Client: My target is the bacterial ribosomal RNA large subunit methyltransferase H, and I have an 86-residue minibinder for it.

Target sequence: MKLQLIAVGHKMPDWINAGYADYVRRMPGDLQLALTEIKPGHRVAGADGARARQLEAARILAAITPGAVRVVLDERGTQATTRELAGWLENWMGEGLTPAFVIGGADGLDDSVKAGAGKLFGLSRLTLPHALARVILAEQLYRAACIIKGHPYHRD

Starting design: GEEELEEIEELFEELDEIEEQAEEVAEEEDQEELAIIKEINAIFRRLARSFVRRGKLRLARQTLRAIIRIARVNLAKLRAAKRARQ

Predicted starting complex, target first:
């Protein structure tokens, strides 16, 4: 199973890119994680960002692998333990499904992206800088993979 | 070298101190939020330690400084929530 991660934002700081890459490198061969970065939409100062979110949504929807289970990261989404996330991955693997995780930019995601989601996943109730979300998600996916494979990392 | 490692140790201690302050400030209503803060801190501690083990001291320092800034923001939010309840 190949995991797709679609994240709004590019030109990340070196430590973000290195941190993300560190977890991807550790992923098992049957749970490989692939990142697609979405160029942020243009922001107008003082605007609500709706136009930028709509442009990003079009880019996001075009990037999702056909037939993928869309898992949208949203602070109002369902929170899940690492063991629950491992369960989702095992279920998708057994059903021959592939997840596409979607992380919005600074202004969040357009409703069109959320409306088609198979899951709304809450990584944290805290508003996180979007660059951190990709590192945190990669770590959580690695920890879930360790649970599936019985690797001791997950017990920390 | 050794001086860089000492600086990194000081940054780990600073993160620990901020986390301790968050624990002291957090009330019963804040316990789910506090758990999330501590989990995020733990992720970035582990990442920074990984960079140290691989000799990537600049990346370890950058990682710790970034999470410290976020930890201070989260502490400020907990303090503001406590003031609003008083």
């Amino acid at each position: 199973m190949k995991l797709q991660l679609i994240a709004v934002g590019h030109k990340m700081p070196d430590w973000i890119n290195a941190g993300y890459a560190d977890y991807v490198r550790r992923m098992p061969g049957d749970l490989q994680l692939a990142l697609t970065e979405i160029k942020p939409g243009h922001r107008v100062a003082g605007a609500d960002g709706a136009r930028a979110r709509q442009l990003e949504a079009a880019r996001i929807l075009a990037a999702i692998t056909p037939g993928a289970v869309r898992v949208v990261l949203d602070e109002r989404g369902t929170q899940a333990t690492t063991r629950e996330l491992a369960g989702w991955l095992e279920n998708w693997m057994g059903e021959g499904l592939t997840p596409a995780f979607v992380i919005g930019g600074a202004d969040g995601l357009d409703d069109s992206v959320k409306a088609g989601a198979g899951k709304l996943f809450g990584l944290s109730r805290l508003t996180l800088p979007h660059a951190l979300a990709r590192v945190i998600l990669a770590e959580q996916l690695y920890r879930a993979a360790c649970i599936i494979k019985g690797h001791p990392y997950h017990r920390d | 070298g050794e001086e860089e490692l000492e600086e990194i140790e000081e940054l780990f201690e600073e993160l620990d101190e901020i986390e301790e302050q968050a624990e002291e400030v957090a009330e019963e209503e804040d316990q789910e939020e506090l758990a999330i803060i501590k989990e995020i801190n733990a992720i970035f501690r582990r990442l920074a330690r990984s960079f140290v083990r691989r000799g990537k001291l600049r990346l370890a320092r950058q990682t710790l400084r970034a999470i410290i800034r976020i930890a201070r923001v989260n502490l400020a939010k907990l303090r503001a929530a406590k003031r609003a309840r008083q």

How does the binder sit?

Consultant: It presents its second and third helices. The binder's F44 nestles among target W15, L132, V135 and I136, with binder I40, I43, L47 and I70 extending the nonpolar patch. Several third-helix residues gather around target W15. Salt bridges join binder E32, R46 and R54 to target R125, E139 and D22, respectively. However plausible, all the structures and binding effects here are computed, not measured.

Client: What does I43→N + N74→V do?

Consultant: Binder I43 rests against target E139, while N74, on the third helix, grazes target L126. Predicted affinity decreases sharply, so the start remains the working design. No reliable bound arrangement emerges. A polar asparagine may suit the nonpolar patch poorly, but the two mutations cannot be judged separately.

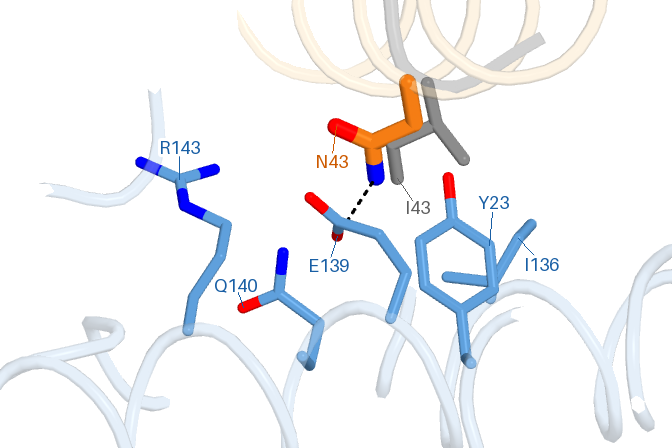
I43→N near target I136 and E139, with the old side chain gray, the new one orange and target residues blue. Each close-up shows one of several predicted models, with close polar atoms joined by dashes; the text counts only contacts that most of the models share.

Client: And S50→R?

Consultant: This second-helix serine hydrogen-bonds to target D22 and R26. The mutation is expected to help, and it enters the working design. Arginine forms a salt bridge with D22, hydrogen-bonds to target Y23 and reaches target D156. Those gains probably outweigh having the positive R26 close by.

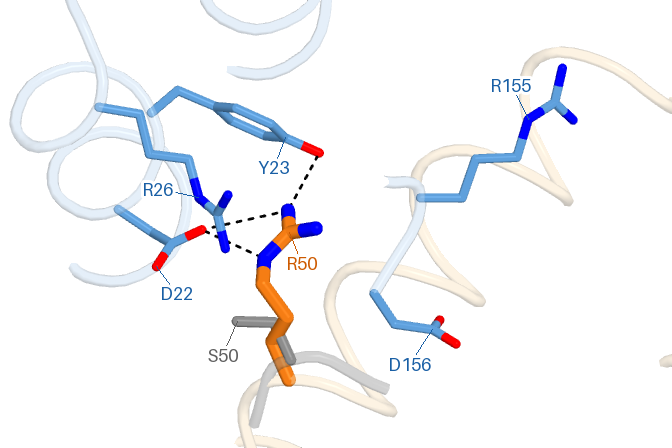
S50→R with target D22, Y23, R26 and D156.

Client: What about R50→Q at the same position?

Consultant: That replaces the arginine paired with target D22, and the predicted effect is negative. Glutamine holds only a hydrogen bond to target R26. Relieving the repulsion apparently does not repay the lost salt bridge and packing, so R50 stays.

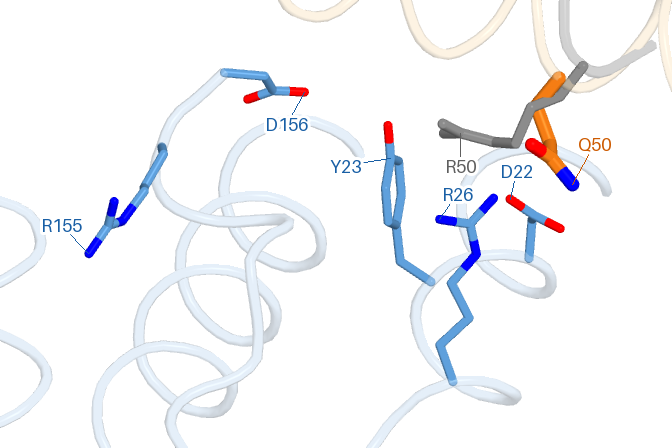
R50→Q with target D22, Y23 and R26.

Client: How does I70→F fare?

Consultant: From the third helix, I70 touches target P129 and L132. Predicted affinity increases, and F70 is carried forward. The ring keeps both contacts and adds target L126 and L128, probably covering this nonpolar loop more fully than isoleucine can.

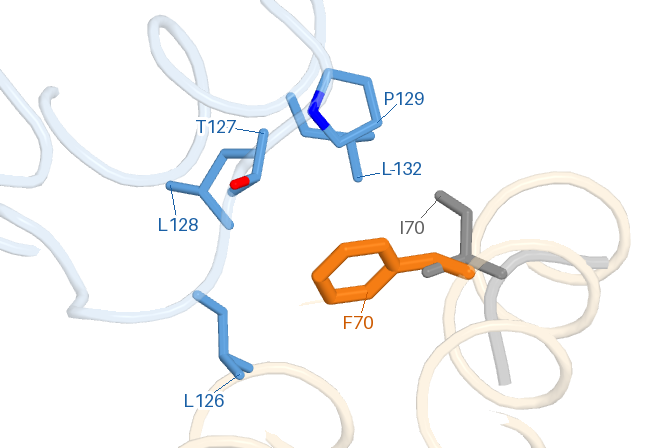
I70→F beside target L126, L128, P129 and L132.

Client: Suppose the variant is E32→Q + R54→K.

Consultant: Both lie on the second helix, where E32 pairs with target R125, and R54 pairs with target D22 near R25 and R26. Predicted affinity hardly moves, and neither mutation is kept. Q32 hydrogen-bonds to R125 and K54 preserves the bridge to D22, so each seems an adequate substitute.

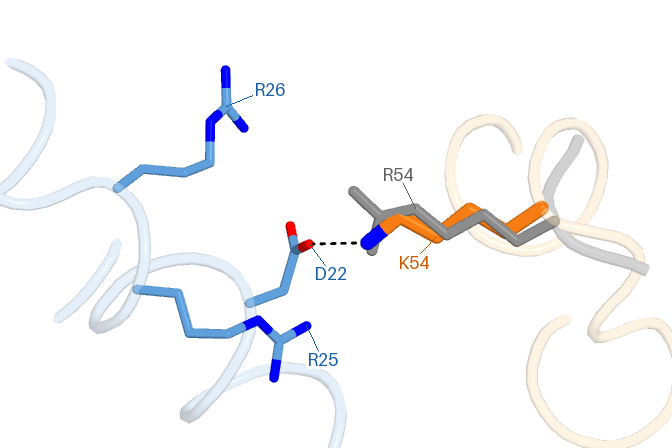
R54→K with target D22, R25 and R26.

Client: What happens with L47→R + F70→S?

Consultant: Binder L47 lies against target G19, and F70 covers target L126, L128, P129 and L132. The pair is strongly disfavored by the calculation and is dropped. The binder has no dependable placement, so I can only infer the cause: a long charged side chain in a close-packed spot, the loss of the ring, or both.

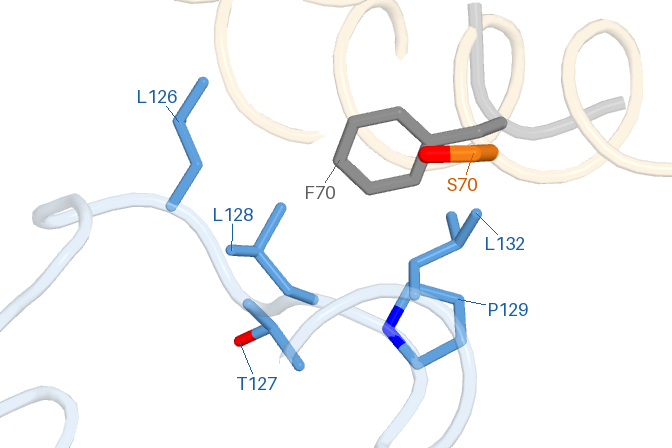
F70→S beside target L126, L128, P129 and L132.

Client: And T63→F?

Consultant: T63 is one of the third-helix residues touching target W15. This mutation is expected to hurt, so threonine stays. The new ring contacts target W15 and G19, and binder L47 gains contacts, but binder F44 loses its hold on W15. The added bulk may disturb better packing next door.

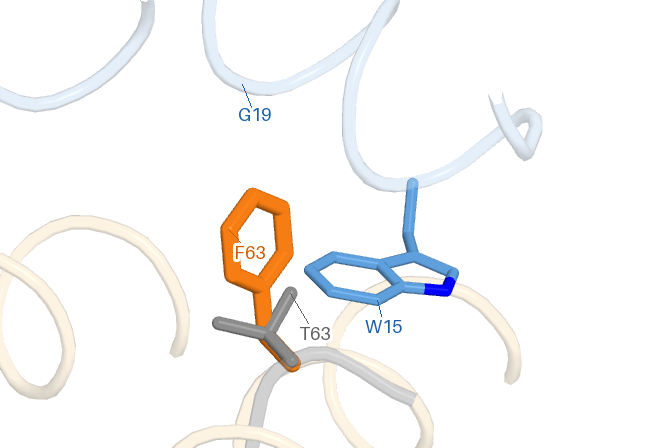
T63→F with target W15 and G19.

Client: How about I40→V + I43→L?

Consultant: On the second helix, I40 meets target I136 and I43 meets target E139. Predicted affinity decreases, and both isoleucines remain. V40 still touches I136, and L43 touches both I136 and E139, but a salt bridge between binder E39 and target R143 disappears. Side-chain shape may matter here, though neither mutation can be singled out.

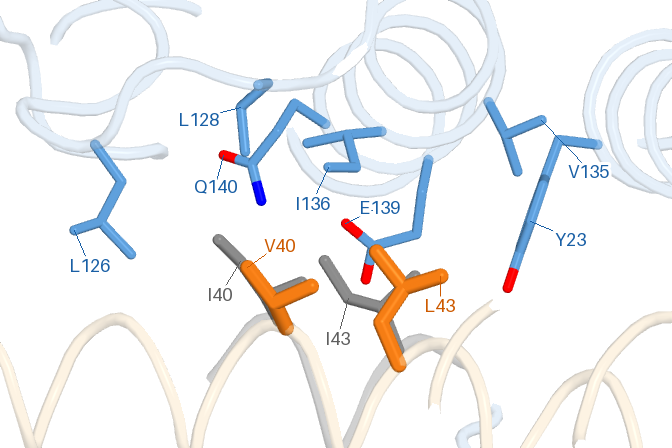
I40→V + I43→L with target I136 and E139.

Client: What is the effect of R53→N?

Consultant: In the working design, R53 leans on target D156 and hydrogen-bonds to its backbone. The predicted effect is neutral, and arginine is retained. Asparagine makes no lasting target contact, which suggests that this link to the target's chain end contributes little.

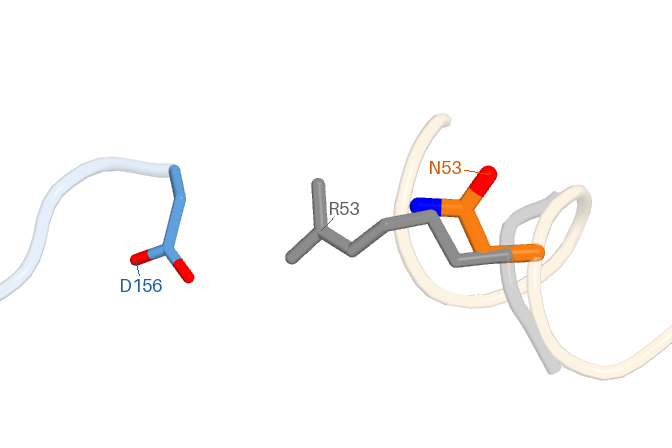
R53→N near target D156.

Client: What about F51→W + A66→G?

Consultant: F51, on the second helix, sits against target A18, and A66, on the third, against target W15. The calculation favors this variant, and both mutations join the working design. W51 spans target A18 and D22, while G66 only brushes W15. Binder I43, L47 and L59 gain contacts with target I136, Y23 and A18, respectively, although binder R50 lets go of Y23. The helices may settle differently, but this comparison cannot say which mutation is responsible.

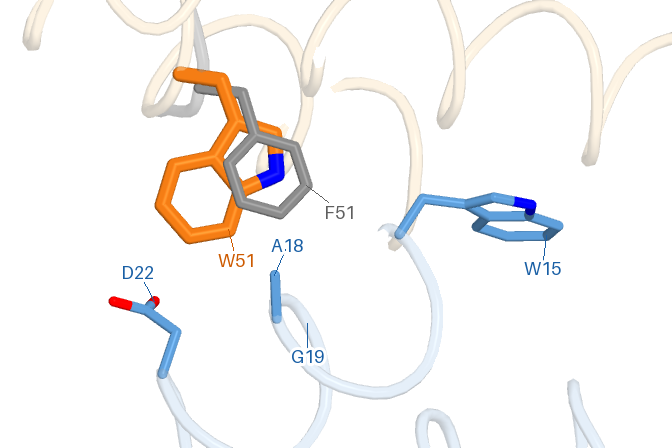
F51→W with target W15, A18 and D22.

Client: And E33→A + W51→F?

Consultant: Binder E33 rests on target L126, and W51 on target A18 and D22. The pair is expected neither to help nor to hurt, so the working design stands. A33 scarcely reaches L126, and F51 keeps only A18. The surrendered contacts appear dispensable.

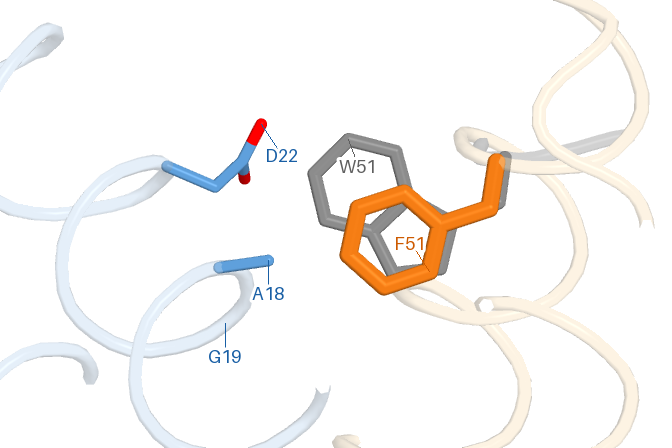
W51→F with target A18, G19 and D22.

Client: What comes of F44→W + T63→E?

Consultant: F44 fits among target W15, L132, V135 and I136, and T63 also touches W15. The predicted effect is strongly negative, and both are rejected. W44 keeps three partners but loses I136, while E63 remains against W15. Tryptophan may fit the site badly, and glutamate may pay for placing a charge against an aromatic face. Either could dominate.

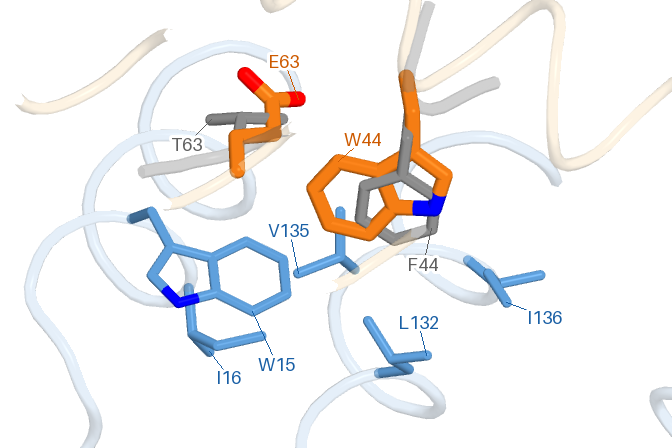
F44→W + T63→E with target W15, L132, V135 and I136.

Client: How does R50→Y compare?

Consultant: R50 now lies against target D22 and R26, with a salt bridge to D22. Tyrosine is disfavored by the calculation, so arginine stays. Y50 hydrogen-bonds to target D22 and R25, and binder L47 loses target Y23. As with serine and glutamine, neutral hydrogen bonding seems a poor replacement for the charge pair.

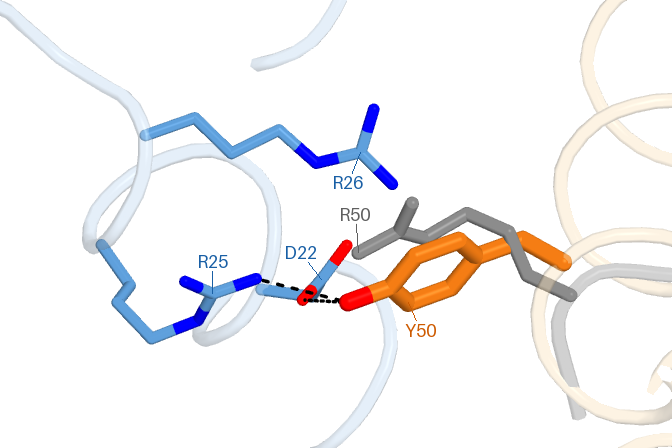
R50→Y with target D22, R25 and R26.

Client: Suppose it is F44→Y + R50→E.

Consultant: These alter the ring in the target's nonpolar cluster and the partner of target D22. Predicted affinity decreases steeply, and neither is adopted. Y44 loses target I136, E50 makes only glancing contact with target R26, and binder T63 comes off target W15. Plausibly the hydroxyl is awkward among nonpolar residues and D22 repels the glutamate, but their shares are unknown.

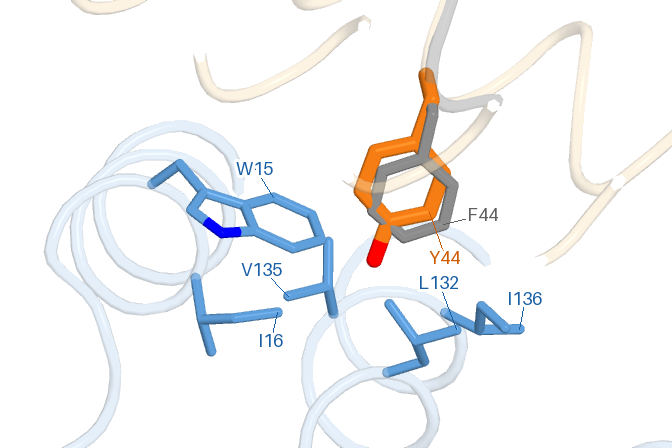
F44→Y with target W15, L132, V135 and I136.

Client: And I40→F + R50→Y?

Consultant: I40 touches target I136, while R50 bridges to target D22. This combination is expected to hurt greatly and is set aside. F40 adds target S124 and L128, and Y50 touches D22 without a salt bridge. Meanwhile binder I36, I43 and T63 lose target R125, I136 and W15, respectively. Since R50→Y alone costs less, F40 probably adds its own penalty, perhaps by wedging the surfaces apart.

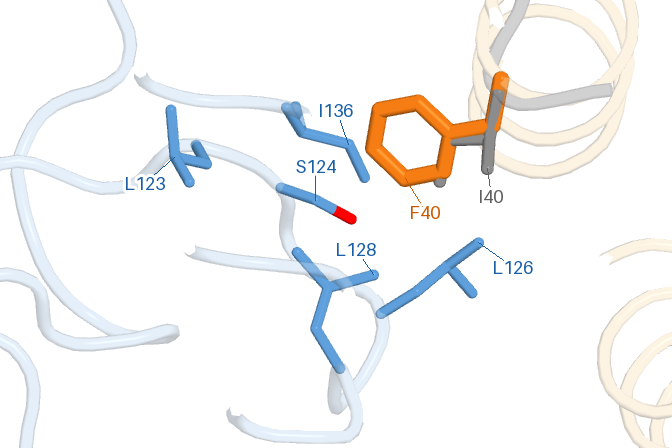
I40→F with target S124, L128 and I136.

Client: What does W51→F do by itself?

Consultant: It replaces the ring spanning target A18 and D22. Predicted affinity is essentially unchanged, and W51 stays. Phenylalanine touches only A18, while binder R50 regains its hydrogen bond to target Y23. That suggests the earlier gain from F51→W + A66→G owes more to the glycine, although its own contacts do not explain why.

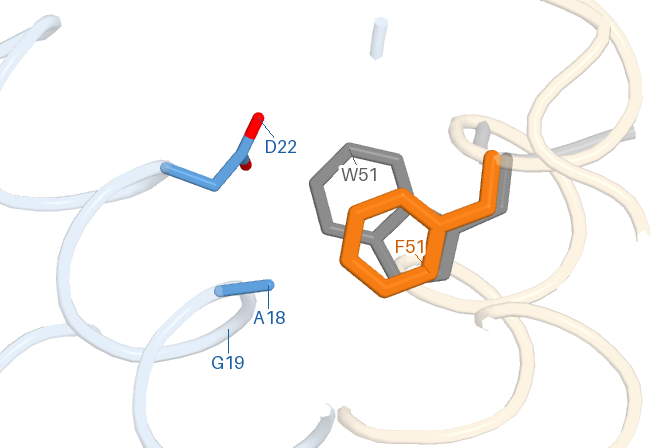
W51→F beside target A18, G19 and D22.

Client: How about I36→A + N74→Q?

Consultant: I36, on the second helix, lies against target R125 and L126, and N74 skims L126. The predicted effect is positive, so both enter the working design. A36 keeps the same partners, and Q74 lightly touches target L126 and T127. Binder I37 and F70 pick up contact with L126, and binder R58 forms a salt bridge with target D14. A smaller residue at 36 may let the loop settle closer, but the credit belongs to the pair.

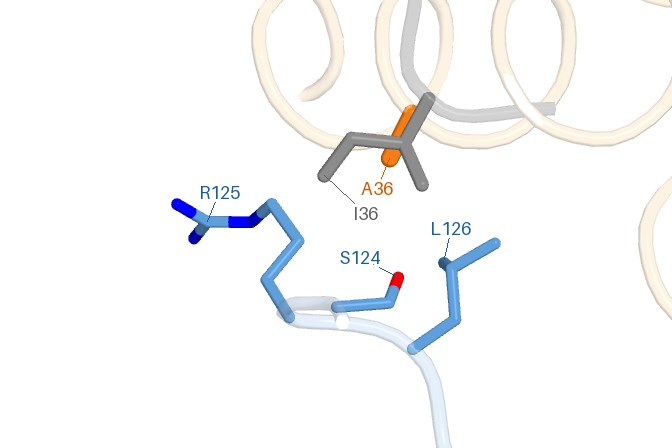
I36→A with target S124, R125 and L126.

Client: Which design comes out best overall?

Consultant: The one carrying I36→A + S50→R + F51→W + A66→G + I70→F + N74→Q. The calculation favors it far above the start, and its interface is predicted with confidence.

Final design: GEEELEEIEELFEELDEIEEQAEEVAEEEDQEELAAIKEINAIFRRLARRWVRRGKLRLARQTLRGIIRFARVQLAKLRAAKRARQ

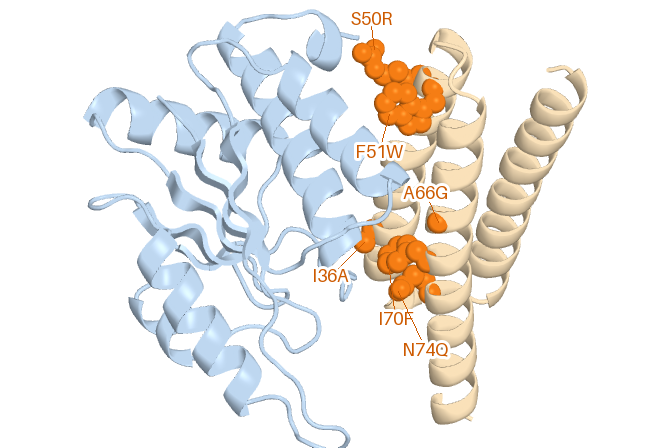
The final complex, with the target pale blue, the binder pale orange and side chains that differ from the start as orange spheres.

Client: So what does this target want from a binder?

Consultant: The predictions favor a closely fitted nonpolar center. That means phenylalanine at binder position 44 against target W15, L132, V135 and I136, isoleucines at 40 and 43 over target I136, and leucine at 47 against target G19, though the evidence for these comes from paired mutations. Single mutations support phenylalanine at 70 across the target's L126 to P129 loop, arginine at 50 beside target D22, and compact threonine over phenylalanine at 63.

Binder positions 32, 33, 51, 53 and 54 tolerate the substitutions discussed. Small residues at 36 and 66 appear in favored pairs, so a larger side chain is not always the way to a better fit. The predictions argue against extra bulk at 40 or 63 and against giving up the positive charge at 50. Less directly, they also warn against enlarging F44 or putting polar and charged groups into the nonpolar patch.